User: What surface of the target does this minibinder cover? The target is an MPN domain-containing protein from Thermoplasmata.

Target sequence: MCLKINKKVPKRERPKPGGSVRAIRKDALRLMLESSRGSLPNEFGGILRAYDGIITEVMVLPGTEQGARAALFRFSNLPSDRSVVGTVHSHPSGNYWPSGADLELFDRFGSIHLICGHPFTIDSWQAYDGRGRPRRIEVIP

Starting binder: NEEEYRRAAEELRRAFEEAKKKGVDPDDIFIIFGEDRAIFGYFNPKDEVVEVIIRVPAEDWLRLFREYARLREEMRQ

The two are predicted to dock like this:
Amino acid sequence: MCLKINKKVPKRERPKPGGSVRAIRKDALRLMLESSRGSLPNEFGGILRAYDGIITEVMVLPGTEQGARAALFRFSNLPSDRSVVGTVHSHPSGNYWPSGADLELFDRFGSIHLICGHPFTIDSWQAYDGRGRPRRIEVIP
Amino acid sequence: NEEEYRRAAEELRRAFEEAKKKGVDPDDIFIIFGEDRAIFGYFNPKDEVVEVIIRVPAEDWLRLFREYARLREEMRQ
Repeated sequence: MCLKINKKVPKRERPKPGGSVRAIRKDALRLMLESSRGSLPNEFGGILRAYDGIITEVMVLPGTEQGARAALFRFSNLPSDRSVVGTVHSHPSGNYWPSGADLELFDRFGSIHLICGHPFTIDSWQAYDGRGRPRRIEVIP
Repeated sequence: NEEEYRRAAEELRRAFEEAKKKGVDPDDIFIIFGEDRAIFGYFNPKDEVVEVIIRVPAEDWLRLFREYARLREEMRQ
């Protein structure tokens, strides 16, 4: 006698690169803030990668006297990668508001952009969309 | 653990030595932290991206980043 099994087996889900960003991992955020502090007096710059809408990876670019924007443009020609969602950079002065030059950058590089500033604590940052409008994203463990 | 960190740092140092031998500009070097690893990368002067994967848990990322920053500064001098 054969028993019928009525149970559906769920399909296995893989992390999808990119997505609408909703969160950032705390360890990634801490790295950005410490990298920003360690880059002083230079600006820190980085590229953000996400999976399932969660920022999990930071590409740390070299700090230069030319500033974070120059580094981001220099690396803008890396091969296309669907996990790339945006950018992060620091303002050594502590101001988290995008400049006009920042807005030009944001328009070119994805949908989410973080600015870190003094005193570079876990609260010393702000996220923006590609048009420079503030966004909320959750910090998760 | 401390042994895993020491291995990661040594792998990073070797990657910097290789980049230096190839004449890589320190301003063409990057590092990516994510999951349980770091990726050390640079543009080869012959036009290719080179990447070296270094296993390192997230708890050690800041420590490895500081070593990375020190080594990059040494390379500039």

Model: It covers a target strand around Val58 to Val60, the neighbouring helix bearing Leu31 and Glu34, and a patch around Arg74 and Phe75. Structures and outcomes here are computed, not measured: each change in binding reflects how a model rates the variant's predicted interface. Every round starts from the template, the best design so far. Residues belong to the binder unless marked as the target's.

User: Round one has p.Asp27Gln, p.Phe33Val and p.Phe43Val. What happens?

Model: Asp27's backbone hydrogen-bonds to target Arg74, Phe33 packs against target Leu31 and Val60, and Phe43 against target Phe75 and Leu78. Predicted affinity falls. Gln27 still bonds to target Arg74, but Val33 loses target Val60 and Val43 only grazes its partners. The valines are probably too small.

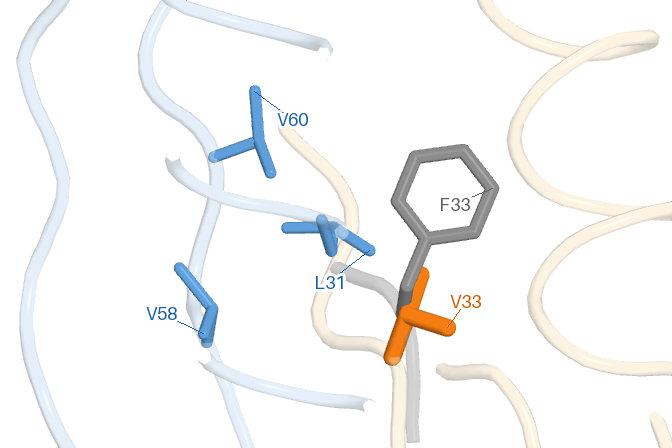
The p.Phe33Val swap beside target Leu31, Val58 and Val60, with the old side chain gray, the new one orange and target residues blue. Here and below, any dashes link polar atoms that lie close in one sampled model; the text counts only contacts that most of the models share.

User: What about p.Arg37His with p.Val49Ile?

Model: On the binder's second and third strands, Arg37 forms a salt bridge with target Glu57, and Val49 brushes target Leu78 and Pro79. Modelled affinity falls. Ile49 packs against target Leu78, while His37 has no lasting partner. The lost bridge may contribute, but neither swap is isolated.

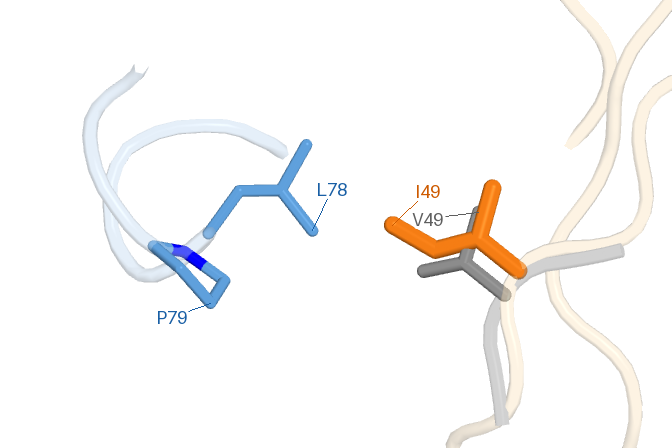
The p.Val49Ile swap near target Leu78 and Pro79.

User: And p.Ile32Pro, p.Glu35Gly and p.Leu62Glu?

Model: Ile32 rests on target Met59, loop residue Glu35 sits near like-charged target Glu57, and helical Leu62 meets target Leu31 and Glu34. Predicted affinity falls sharply, with no reliable binding geometry. Proline may distort the pairing strand, and Glu62 may repel target Glu34.

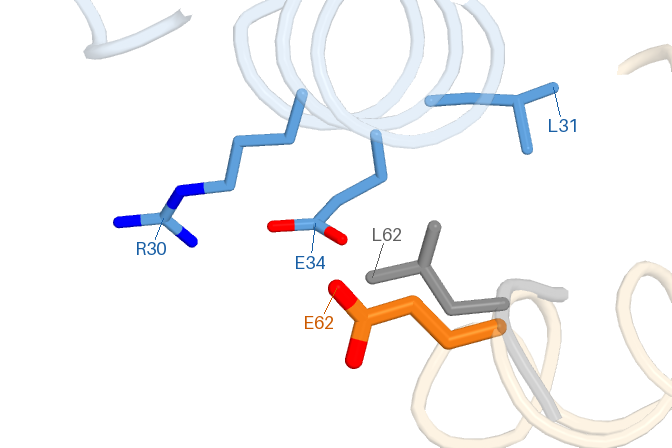
The p.Leu62Glu swap, laid onto the template's pose, near target Arg30, Leu31 and Glu34.

User: How do p.Ala58Leu, p.Leu62Phe and p.Arg72Phe fare?

Model: Along the binder's second helix, Ala58 touches target Asp27, Leu62 target Leu31 and Glu34, and Arg72 target Pro62. Computed affinity falls. Phe62 loses target Leu31, and Asp25's salt bridge to target Arg74 disappears. The bulkier helix face perhaps seats less well.

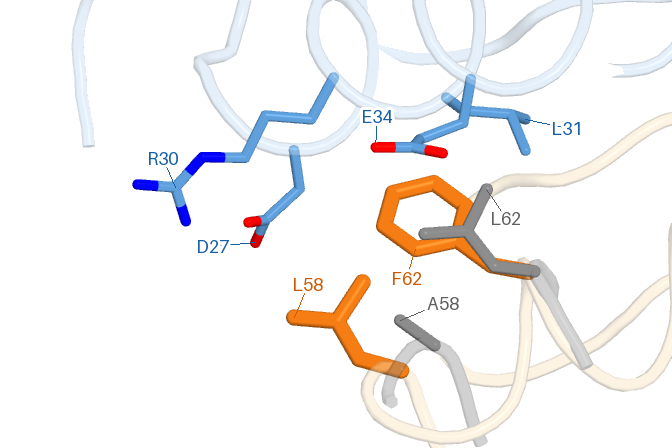
The p.Leu62Phe and p.Ala58Leu swaps near target Asp27, Arg30, Leu31 and Glu34.

User: What do p.Glu35Arg and p.Val49Phe do?

Model: Glu35 lies near target Glu57, and Val49 skims target Leu78 and Pro79. Predicted affinity holds steady. Arg35 packs on target Tyr51, Phe49 hardly reaches the target, and Phe43 loses target Phe75. Gains and losses may cancel.

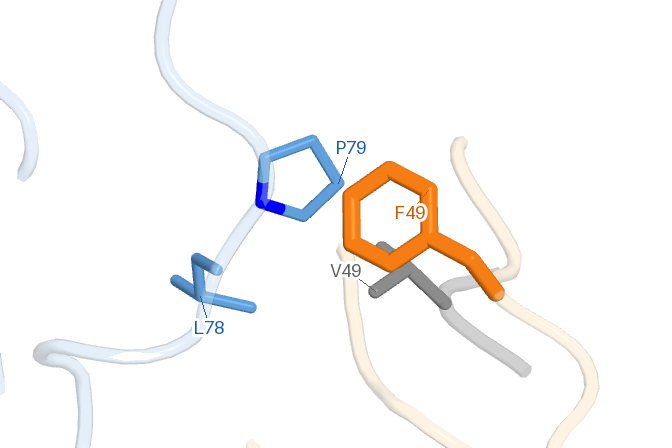
The p.Val49Phe swap near target Leu78 and Pro79.

User: Next are p.Phe30Leu, p.Phe65Lys and p.Arg66Phe.

Model: Phe30 contacts target Met59 and Phe75, Phe65 covers target Leu31, Ser35 and Val60, and Arg66 pairs with target Glu34. Expected affinity falls steeply, and placement becomes uncertain. A lysine charge against nonpolar surface is one plausible cause, alongside the lost rings and salt bridge.

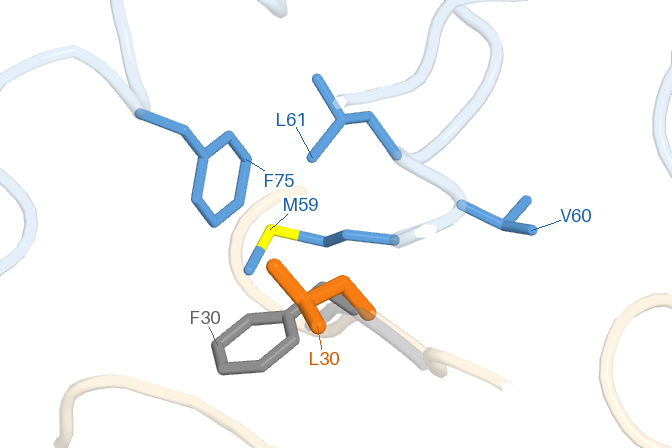
The p.Phe30Leu swap, laid onto the template's pose, near target Met59, Val60, Leu61 and Phe75.

User: What follows from p.Phe33Lys and p.Arg72Phe?

Model: Phe33 lies against target Leu31 and Val60, and Arg72 against target Pro62. Predicted affinity falls a long way, leaving no dependable pose. Burying lysine between hydrophobic residues is the likelier problem.

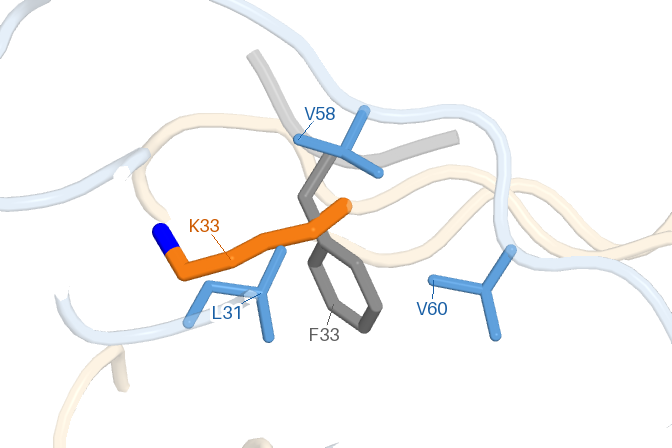
The p.Phe33Lys swap near target Leu31, Val58 and Val60.

User: And p.Ile31Phe, p.Phe33Leu and p.Trp61Gln?

Model: Ile31 and Phe33 form backbone hydrogen bonds with the target strand and both pack on target Val60, while Trp61 meets target Asp27. Modelled affinity falls. The backbone bonds survive, but neither Phe31 nor Leu33 packs on target Val60, and Gln61 only grazes target Leu31. Strand pairing seems to need side-chain support.

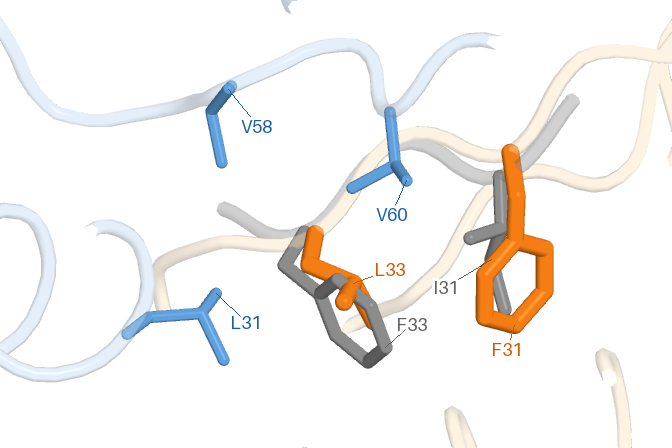
The p.Phe33Leu and p.Ile31Phe swaps near target Leu31, Val58 and Val60.

User: What about p.Gly34His with p.Leu62Val?

Model: Gly34 brushes target Thr56 and Glu57, and Leu62 rests on target Leu31 and Glu34. There is a large fall in predicted affinity, with no trustworthy pose. Histidine may not fit the glycine's space, and branched valine suits helices less well than leucine.

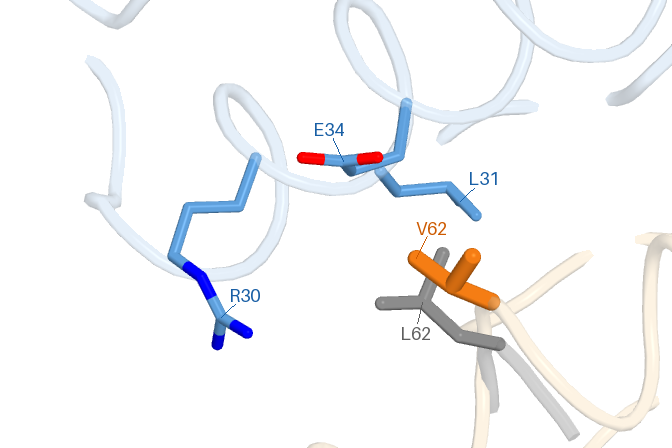
The p.Leu62Val swap near target Arg30, Leu31 and Glu34.

User: How about p.Arg37Glu, p.Leu62Met and p.Phe65Asn?

Model: Arg37 pairs with target Glu57, while Leu62 and Phe65 share target Leu31. Computed affinity barely moves. Met62 keeps leucine's contacts, Asn65 hydrogen-bonds to target Ser35, and Glu37 has no stable partner. The salt bridge therefore looks dispensable, which weakens it as an explanation for round two.

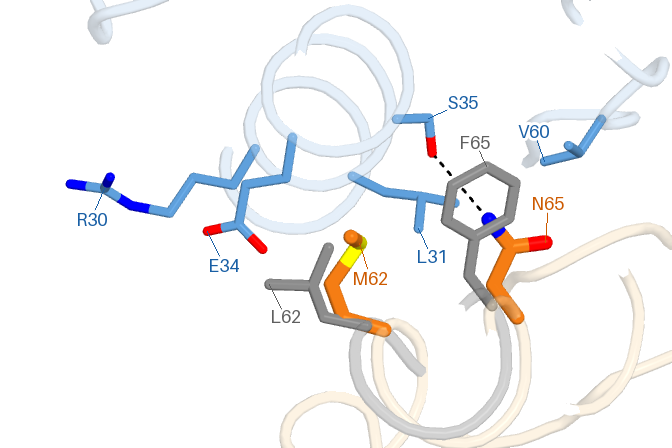
The p.Leu62Met and p.Phe65Asn swaps near target Arg30, Leu31, Glu34, Ser35 and Val60.

User: And p.Ile32His with p.Glu35Asp?

Model: Ile32 packs against target Met59, and Glu35 neighbours target Glu57. Predicted affinity falls heavily, and the binder has no convincing placement. Since Asp35 keeps the charge, losing the nonpolar, strand-favoring isoleucine is the stronger suspect.

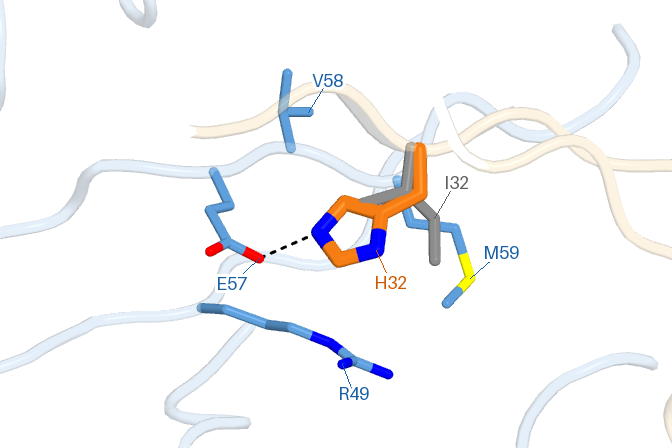
The p.Ile32His swap near target Arg49, Glu57, Val58 and Met59.

User: What comes of p.Ile29Arg and p.Phe33Leu?

Model: Ile29 grazes target Pro62 and Phe75, and Phe33 contacts target Leu31 and Val60. Expected affinity falls sharply, without a reliable pose. Leu33 still allows a pose in round eight, so Arg29 may add harm, perhaps by disturbing the binder's fold.

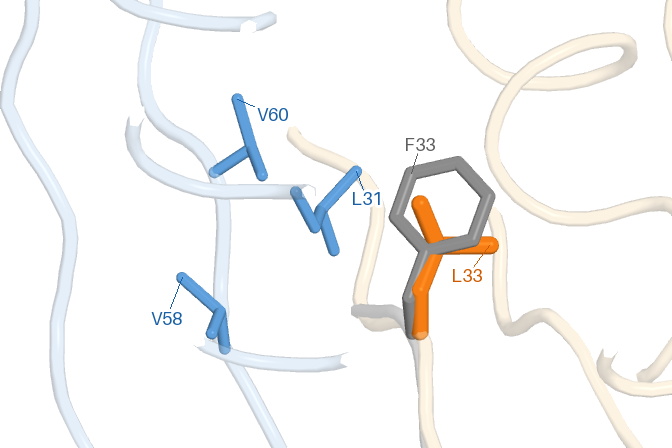
The p.Phe33Leu swap near target Leu31, Val58 and Val60.

User: What about p.Phe30Tyr and p.Ala58Ser?

Model: Phe30 sits on target Met59 and Phe75, and Ala58 on target Asp27. Predicted affinity rises, and this becomes the template. Tyr30 keeps the ring's contacts and also reaches target Leu78, while Ser58 hydrogen-bonds to target Asp27. Each adds a hydroxyl without giving up packing, and either could be responsible.

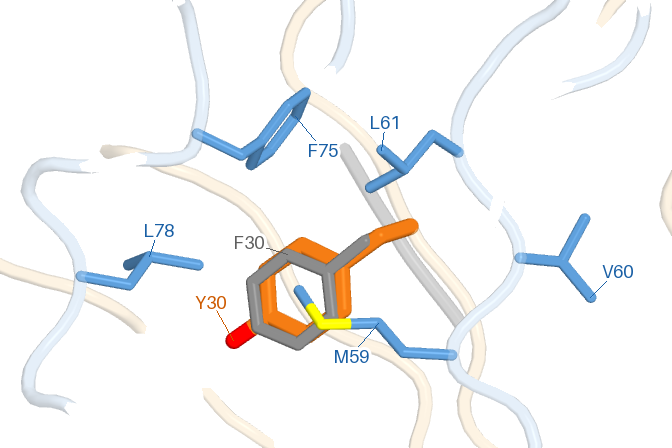
The p.Phe30Tyr swap near target Met59, Val60, Leu61, Phe75 and Leu78.

User: And p.Leu62Tyr, p.Phe65Leu and p.Arg72Trp?

Model: Leu62 and Phe65 both meet target Leu31 and Glu34, Phe65 also touches target Ser35, and Arg72 meets target Pro62. Modelled affinity rises, so all three swaps join the template. Tyr62 spans target Leu31, Glu34 and Ser35, Leu65 settles on target Val60, and Trp72 covers target Pro62, Gly63 and Thr64. Ser58's hydrogen bond and Arg66's salt bridge are lost. The smaller residue at 65 may make room for a ring at 62, room that Phe62 perhaps lacks in round four.

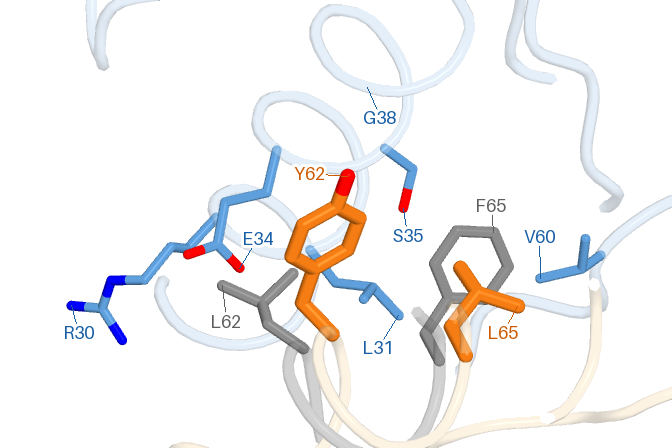
The p.Leu62Tyr and p.Phe65Leu swaps near target Arg30, Leu31, Glu34, Ser35, Gly38 and Val60.

User: How do p.Phe33Tyr and p.Val49Arg compare?

Model: Phe33 packs on target Leu31 and Val60, and Val49 now brushes target Ile5. Predicted affinity is essentially unchanged. Tyr33 keeps phenylalanine's contacts, and Arg49 finds no steady partner. The ring seems to be what matters at 33.

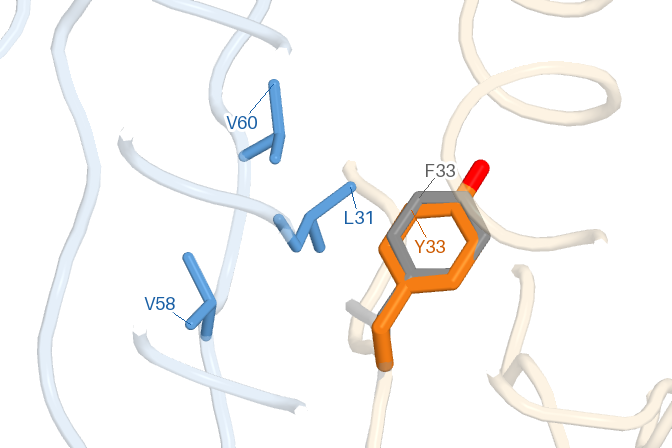
The p.Phe33Tyr swap near target Leu31, Val58 and Val60.

User: What about p.Tyr30Phe, p.Glu35Gly and p.Trp72Arg?

Model: Tyr30 contacts target Met59 and Phe75, Glu35 skims target Thr56, and Trp72 covers target Pro62 to Thr64. Computed affinity stays level, though the pose shifts. Phe30 keeps both partners, while Arg72 only grazes target Pro62. Neither Tyr30's hydroxyl nor Trp72 appears essential.

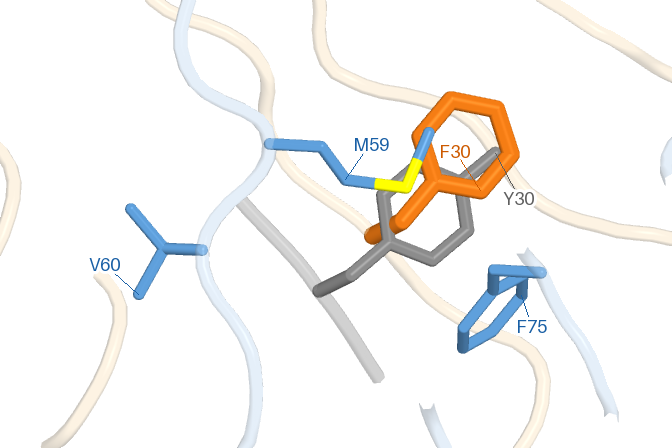
The p.Tyr30Phe swap near target Met59, Val60 and Phe75.

User: And p.Glu35Leu with p.Phe43Tyr?

Model: Glu35 brushes target Thr56, and Phe43 rests on target Arg74 and Phe75. Predicted affinity stays about the same. Leu35 remains peripheral, and Tyr43 moves to target Leu78, apparently trading one contact patch for another.

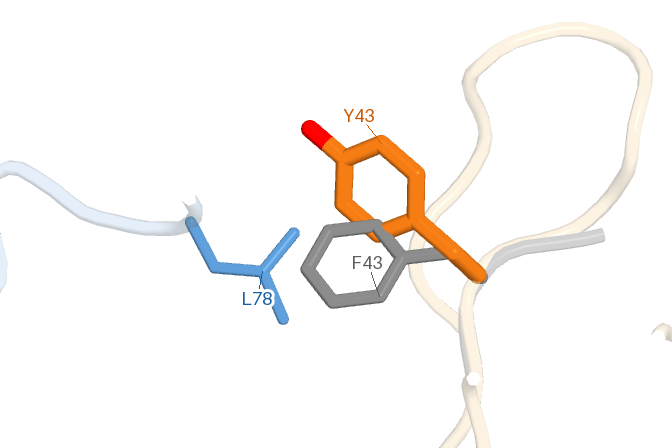
The p.Phe43Tyr swap near target Leu78, with the old binder laid onto the new pose.

User: What happens with p.Tyr30Phe, p.Ile32Asp and p.Trp61Tyr?

Model: Tyr30 meets target Met59 and Phe75, Ile32 target Glu57 and Met59, and Trp61 target Asp27 and Leu31. Expected affinity falls. Asp32 gains a salt bridge to target Arg49 and a hydrogen bond to target Met59's backbone, but sits near negative target Glu57. Phe30 loses target Phe75, and Tyr61 loses target Asp27. Repulsion and thinner packing probably outweigh the new bonds.

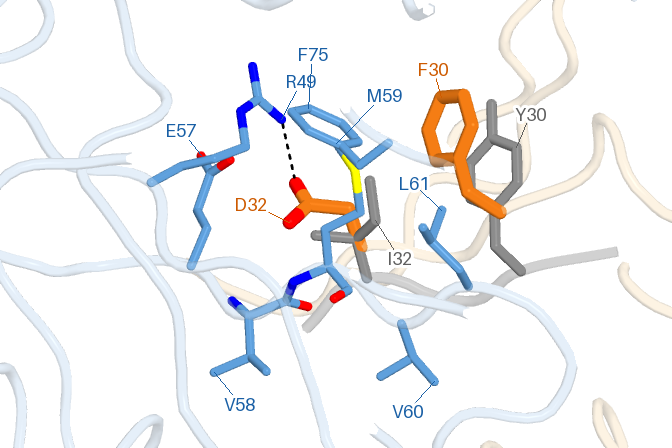
The p.Ile32Asp and p.Tyr30Phe swaps near target Arg49, Glu57 to Leu61, and Phe75.

User: And p.Glu35Gln, p.Phe43Met and p.Glu51Ser?

Model: Glu35 grazes target Thr56, Phe43 packs on target Arg74 and Phe75, and Glu51 skims target Ile5. Little changes in predicted affinity. Gln35 hydrogen-bonds to target Glu57, Met43 meets target Pro79, and Ser51 has no lasting contact. These positions seem tolerant.

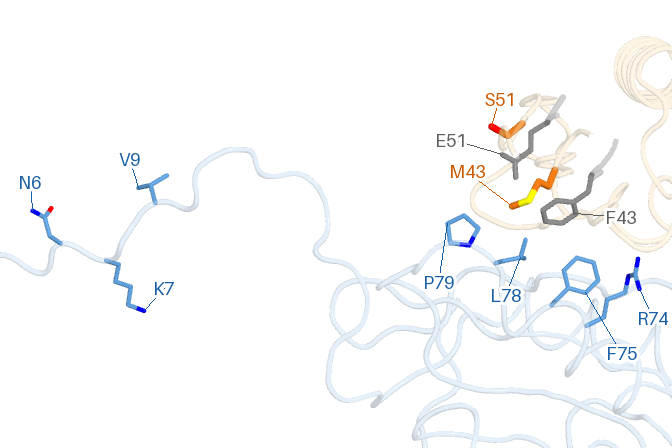
The p.Phe43Met and p.Glu51Ser swaps near target Asn6, Lys7, Val9, Arg74, Phe75, Leu78 and Pro79.

User: Which design comes out best?

Model: Round fourteen's, carrying p.Phe30Tyr, p.Ala58Ser, p.Leu62Tyr, p.Phe65Leu and p.Arg72Trp. Its predicted affinity is far above the start's, and its interface is modelled with confidence.

Final binder: NEEEYRRAAEELRRAFEEAKKKGVDPDDIYIIFGEDRAIFGYFNPKDEVVEVIIRVPSEDWYRLLREYARLWEEMRQ

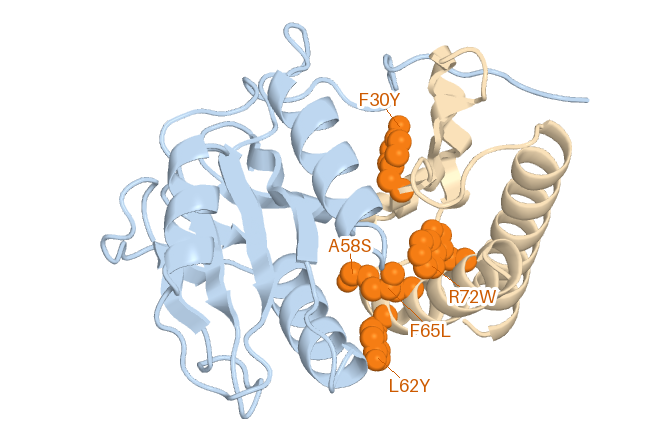
The whole final complex, with the target pale blue, the binder pale orange and side chains that differ from the start as orange spheres.

User: So what does this target want from a binder?

Model: The predictions favor a strand whose backbone pairs with target Val58 and Val60, supported by hydrophobic side chains: an aromatic at 30 against target Met59 and Phe75, isoleucines at 31 and 32, and an aromatic at 33 against target Leu31 and Val60. On the helix, they favor Ser58 and Trp61 by target Asp27, and Tyr62 with Leu65 over target Leu31 and Val60. Trp72 fits the target's Pro62 loop but looks replaceable, as do the residues at 35 and 43.

They disfavor proline or polar residues at 32, smaller or charged ones at 33, glutamate or valine at 62, and lysine at 65. Because the swaps come in groups, these preferences remain inferences, but preserving central packing appears to matter more than adding salt bridges.